# Mutations at the interface of a nanobody designed against Prochlorococcus DUF170

Target, DUF170 from Prochlorococcus (possibly a single domain of the protein): MKIIVNGKEKNIEIGNEKALLSSALKLLGYKPKTIVVEVNDLIINSNKWDNQILKEGDKLEIVSIVGGG

Starting binder, a 126-residue nanobody (VHH): QVQLVESGGGLVQAGGSLRLSCAASGRTSSILFMGWFRQAQGKEREFVATILWRLGRPYYTNSVKGRFTISRDDATNTVYLQMNSLKPEDTAIYYCAAILRGDDEPSLGESGFRYWGQGTQVTVSS

The two are predicted to dock like this:
Amino acid sequence: MKIIVNGKEKNIEIGNEKALLSSALKLLGYKPKTIVVEVNDLIINSNKWDNQILKEGDKLEIVSIVGGG
Amino acid sequence: QVQLVESGGGLVQAGGSLRLSCAASGRTSSILFMGWFRQAQGKEREFVATILWRLGRPYYTNSVKGRFTISRDDATNTVYLQMNSLKPEDTAIYYCAAILRGDDEPSLGESGFRYWGQGTQVTVSS
């Protein structure tokens, strides 16, 4: 499936299951508890990532929160 | 795509308080984070605090927790840094910074912020 991550198109393959946000983040190489995630301009709290279903064309903004100090 | 203008810097005695403001103009509807860095003379610029704009969720470096409070006014696109219990080690140029949606490799470190103000001097005398 194709999604937009930080303004760039990405093609991800999550297999035959629902396209969970948690699975997409893992495939993209992000570590849990190190990021803030917005899907289509809505912040998705980390306790909901295993329940958020992605669809074709979804826009993700992923910001690392472990830089500096 | 945004301009950031800081204000509120100055000279203050140790133990005192100061409030910084940073007003954003331009593509302000795309702001994801807004916050503050500081650079003391002879040191690298370091993260101080930021706020996740939509939720108002703050993030702080450890040395300022409990003393500094970041807040925002969505109506005026302005972020504030309330600095209490100031110490001489807080002396620095304070820079406003922003992350917009679509920015490449965003993070709360210096390299992750793409938009910067001119800086405002804060001097804490002993």

The site combined target strand residues, including K8, V36, E38 and E61 through S64, with loop residues such as N6, D41, I43, N45 and I65. It offered hydrophobic side chains, an acidic cluster and backbone available for hydrogen bonding. Residues are numbered sequentially along each chain, without an antibody numbering scheme, and all mutations were in the binder.

All structures and changes in binding were computed, and none was checked experimentally. Each candidate was made from, and compared with, the best design up to that point, called the working design.

## CDR3 and the neighbouring CDR1 contact

The G102S candidate was set against the working design, and its predicted binding was far inferior. G102 in CDR3 had formed a hydrogen bond from its backbone to target E61, whereas the serine variant could not be placed reliably on the target. Glycine may have allowed a backbone shape or close approach that a side chain hindered.

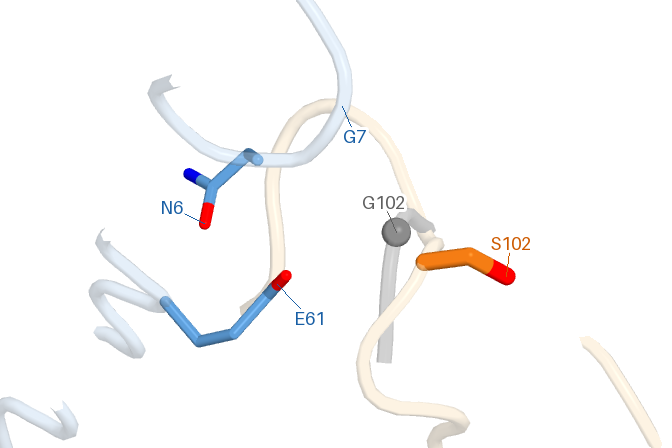
G102S overlaid on the earlier pose near target N6, G7 and E61, with the old side chain in gray, the new one in orange and target residues in blue. Only one of the repeated predictions is pictured each time, with dashes for its possible hydrogen bonds; the description keeps to bonds found in a majority of the models.

For R101N, binding was expected to be weaker than that of the working design. R101 had formed salt bridges with target E38 and D41 and rested against E61. The mutant's pose was uncertain, but the short, neutral asparagine presumably lacked both the reach and the charge to serve this acidic cluster.

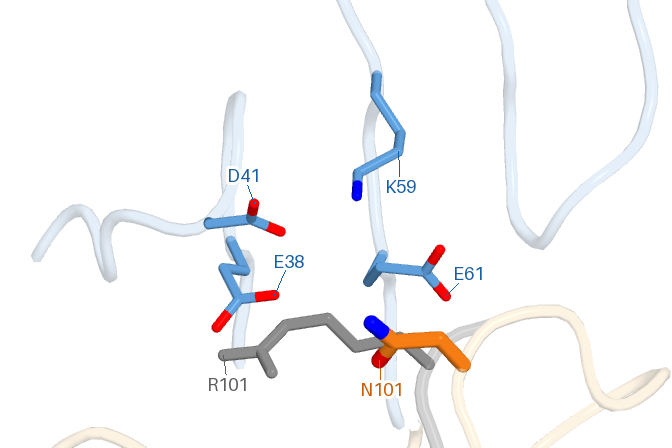
R101N with target E38, D41, K59 and E61.

Predicted affinity following L32H was essentially unchanged, and leucine was retained. L32 in CDR1 had lain against target E38; histidine kept that contact and also reached V63. The position apparently tolerated a polar ring without profiting from it.

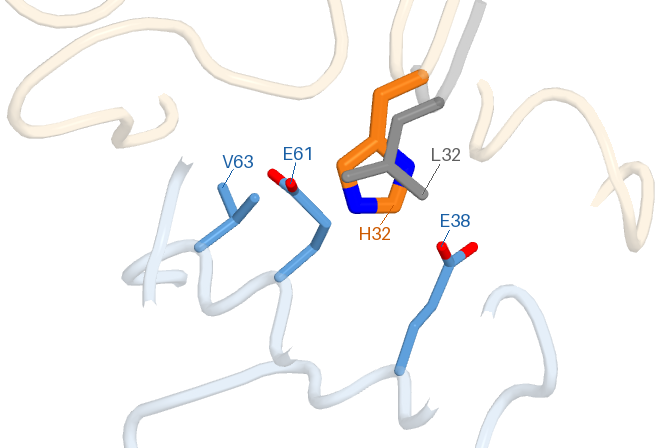
L32H with target E38, E61 and V63.

Once P106F was made, the binder was predicted to hold the target far more loosely. P106 had nestled against target N6 and V63 while its backbone hydrogen-bonded to that of S64. No dependable pose emerged with phenylalanine, suggesting that the compact, backbone-constraining proline ring was important here.

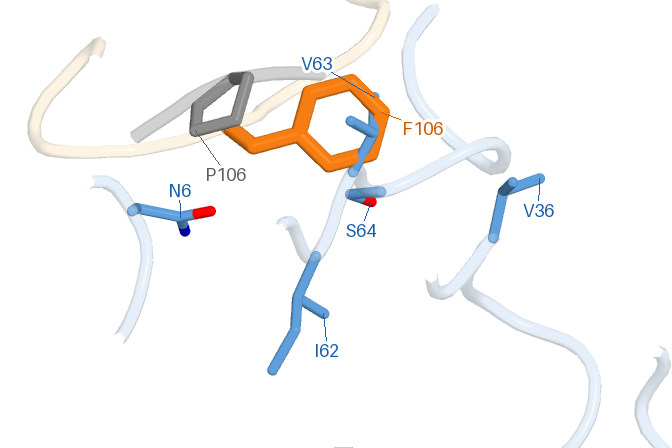
P106F overlaid on the earlier pose, with target N6, V36, I62, V63 and S64.

With D103G, computed affinity decreased relative to the working design. D103 had only grazed target N6, so the contacts did not account for the decline or for the mutant's ill-defined pose. Glycine might have made CDR3 too flexible.

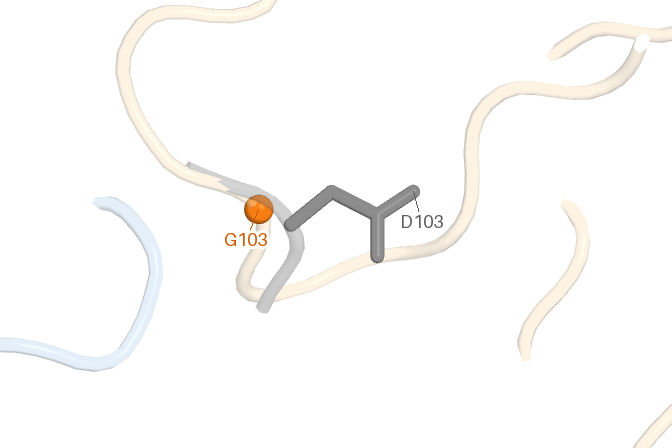
D103G, with no target residue near enough to be drawn.

A candidate combining P106R and L108S proved far inferior to the working design in predicted binding. Both original residues had made backbone hydrogen bonds with the backbone of target S64, with P106 also touching N6 and V63, and L108 touching I65. The pair gave no reliable pose. Polar side chains probably suited this largely hydrophobic stretch poorly, although the two effects could not be separated.

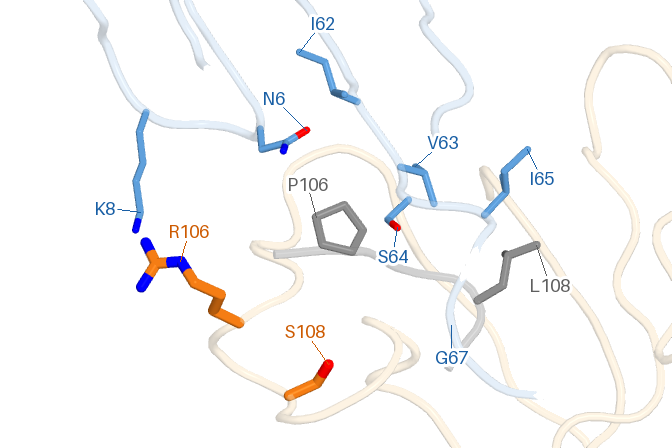
P106R and L108S overlaid on the earlier pose, with target N6, K8, I62 through I65 and G67.

For I99L, much weaker binding was expected. I99 had made only marginal contact with target V63, which did little to explain why the leucine variant lacked a convincing pose. The β-branched isoleucine may have supported the base of CDR3 in a way that its isomer could not.

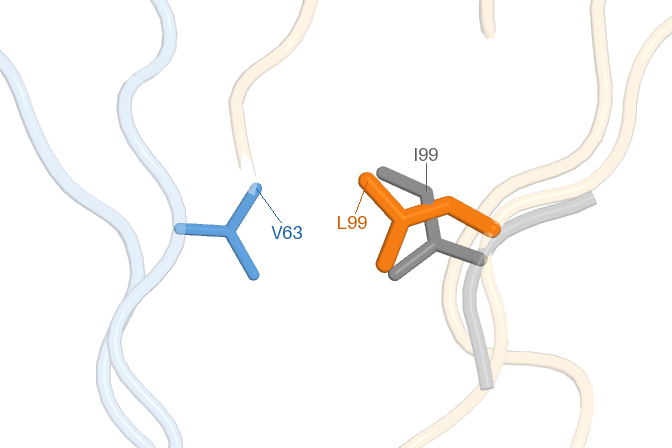
I99L with target V63.

## CDR2 and the segment along target S64

Predicted affinity following L55D was far higher, and this candidate became the working design. Both leucine and aspartate at this CDR2 position lay against target I43. Elsewhere, binder R54 gained packing against I43, and R101 against target D41. Since D55 formed no salt bridge or hydrogen bond with the target, the benefit may have been indirect, with the shorter, charged side chain letting nearby residues settle closer.

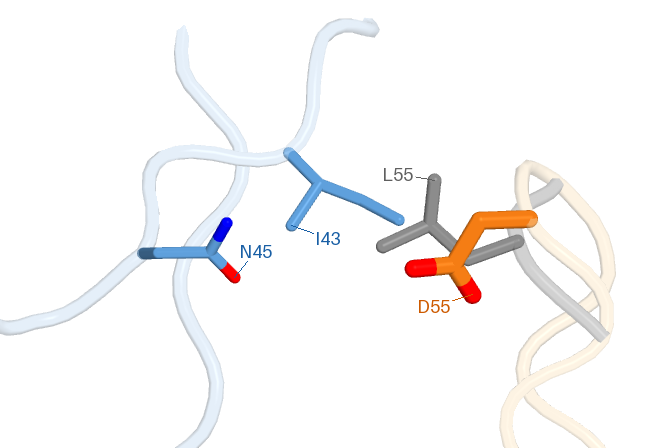
L55D with target I43 and N45.

With S107D in place, the modelled grip on the target was much looser. S107 had sat against target S64, between the two binder residues that bonded to its backbone. The aspartate variant had no well-defined pose, possibly because a negative charge was poorly accommodated so close to that pairing.

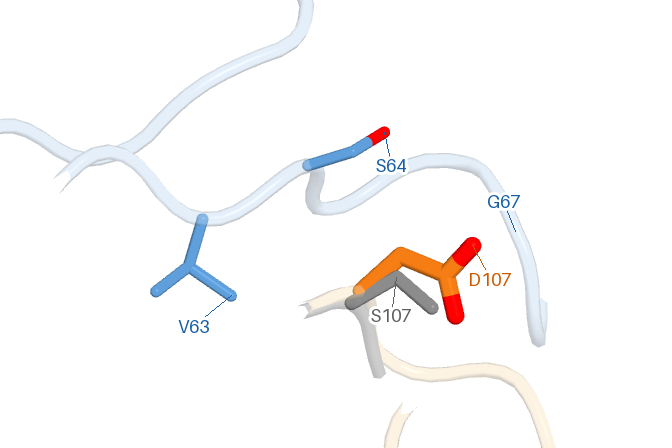
S107D with target V63, S64 and G67.

For the double mutation L52F and R57K, computed affinity fell sharply. L52 had packed against target V36 and I43, and R57 had hydrogen-bonded to target N45. The mutant could not be positioned with confidence. Phenylalanine may have been too bulky, or lysine may have failed to reproduce arginine's hydrogen bond; neither was tested alone.

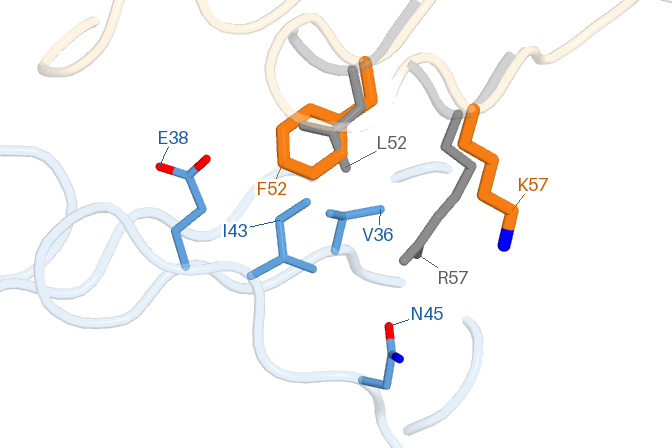
L52F and R57K with target V36, E38, I43 and N45.

Set against the working design, P106N showed far inferior predicted binding. No trustworthy pose replaced the one in which proline met target N6, V63 and S64. Because asparagine is fairly small, excess bulk seemed an incomplete explanation for the results at this position. Loss of proline's ring was common to every substitution tried.

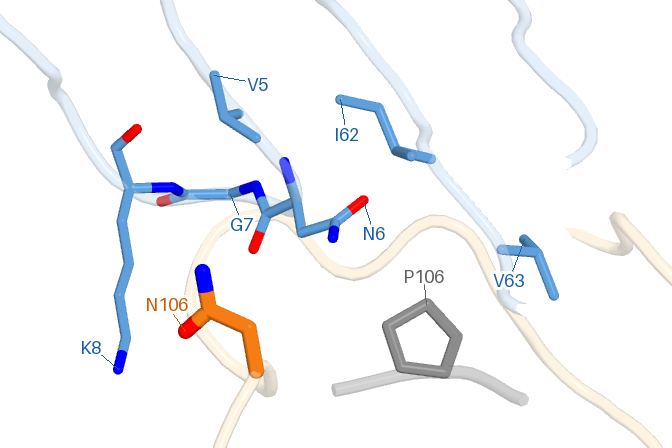
P106N overlaid on the earlier pose, with target V5 through K8, I62 and V63.

For D55M together with R101N, binding was expected to be far weaker. D55 had contacted target I43, and R101 had engaged E38, D41 and E61; the double mutant's placement was uncertain. R101N had already been unfavorable alone, so lost salt bridges probably contributed, while methionine's share remained unresolved.

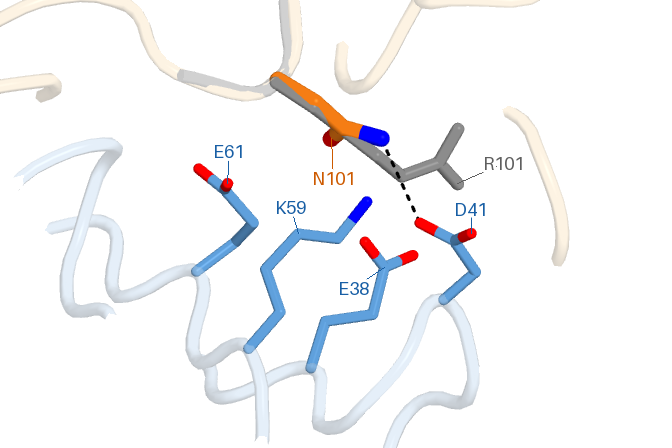
R101N from the double mutant, with target E38, D41, K59 and E61.

Predicted affinity following S107N was far lower. Serine had rested on target S64, whereas asparagine made no persistent contact with the target. In this sequence background, the larger side chain may have disturbed how CDR3 lay along the strand.

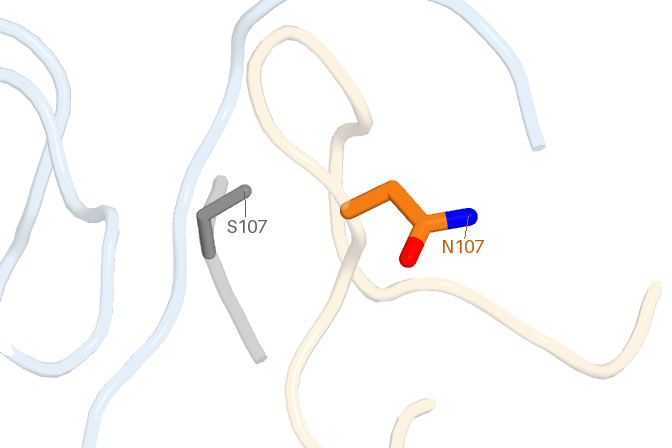
S107N with the previous binder overlaid on the new pose, and no target residue near enough to be drawn.

Once L52F and L108F were both made, the binder was predicted to grip much less tightly. F108 kept the backbone bond to target S64 and the contact with I65, and also reached V63. F52 kept target I43 but lost V36. Elsewhere, binder L32 lost the contacts it then had with target E38 and V63, and R54 lost I43. The larger rings may have pushed neighbouring residues off the surface, although neither mutation could be blamed individually.

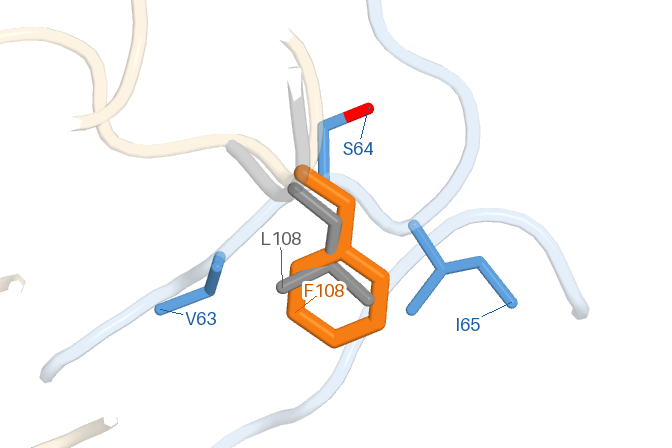
L108F from the double mutant, with target V63, S64 and I65.

## CDR3 positions 107 and 114, and the CDR2 tip

With S107N and R114K combined, computed affinity increased, and both mutations were carried into the working design. N107 lay against target S64 as serine had, and neither arginine nor lysine at 114 touched the target consistently. S107N alone had fared far worse in the same background, so its effect appeared to depend on position 114, perhaps through the conformation of CDR3. The contacts did not explain this, and R114K was never tested alone.

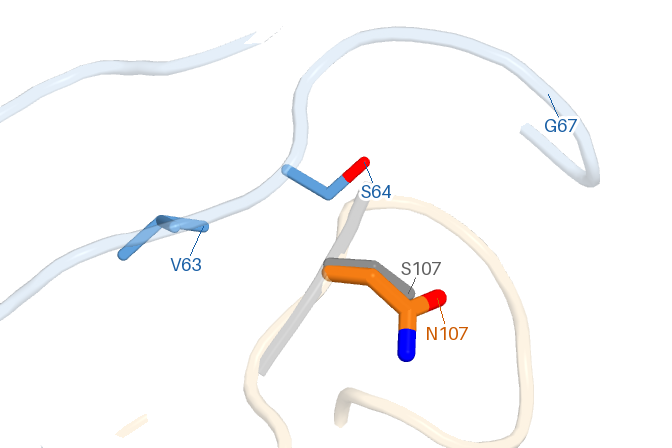
S107N from the double mutant, with target V63, S64 and G67.

The R54S candidate was compared with the working design, showed superior predicted binding and was adopted. R54 had hydrogen-bonded to the backbone of target D41 and packed against I43. S54 gave up those contacts and instead hydrogen-bonded to target E38. A short hydroxyl-bearing side chain may have fitted this spot better than a long, flexible cation, particularly as binder R101 already paired with the nearby acids.

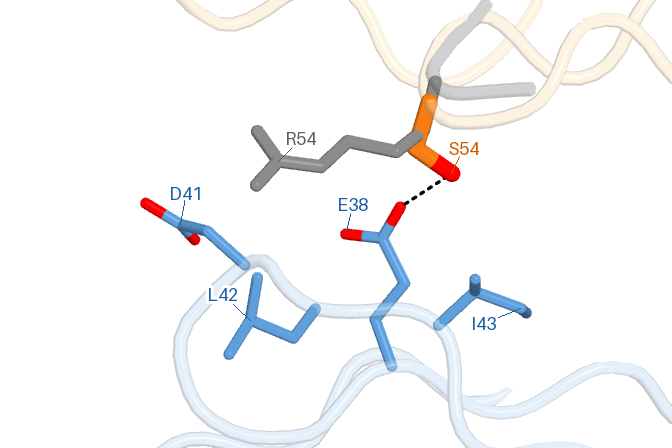
R54S with target E38, D41, L42 and I43.

## The resulting interface

The best design overall carried R54S, L55D, S107N and R114K. Its predicted binding was far better than that of the starting nanobody, and its interface was modelled with confidence.

Final sequence: QVQLVESGGGLVQAGGSLRLSCAASGRTSSILFMGWFRQAQGKEREFVATILWSDGRPYYTNSVKGRFTISRDDATNTVYLQMNSLKPEDTAIYYCAAILRGDDEPNLGESGFKYWGQGTQVTVSS

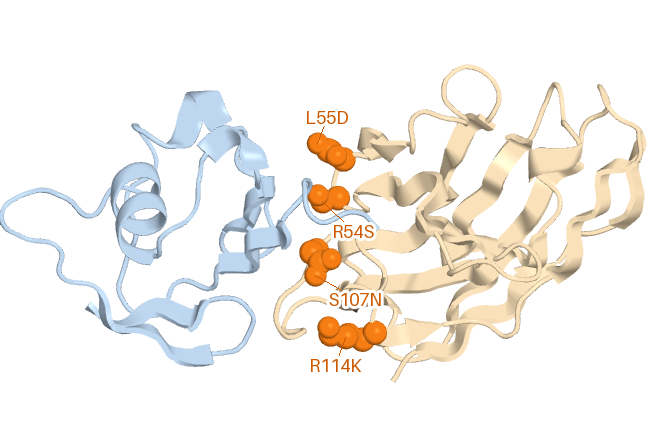
The whole final complex, with the target in pale blue, the binder in pale orange and side chains that differ from the start as orange spheres.

The predictions favored a CDR3 that paired with the backbone of target S64 through P106 and L108, with proline against target N6 and V63 and leucine against I65. They also favored glycine at 102 beside target E61, and a long cation, R101, bridging target E38 and D41. The salt bridge from binder D104 to target K8 and the packing of F33 on target V63 and Y59 on I65 were present in both the starting and final designs but were not probed.

In CDR2, the predictions preferred short polar residues at 54 and 55, with serine bonding to target E38 and aspartate beside I43, while L52 packed on I43 and R57 bonded to N45. Binder position 32 accepted leucine or histidine. The changes to avoid, by these calculations, were replacing P106, G102 or R101, placing aspartate at 107, and the paired mutations that put phenylalanine at 52. Even I99 and D103, which scarcely met the target, were better left alone, and asparagine at 107 was favored only in the company of K114.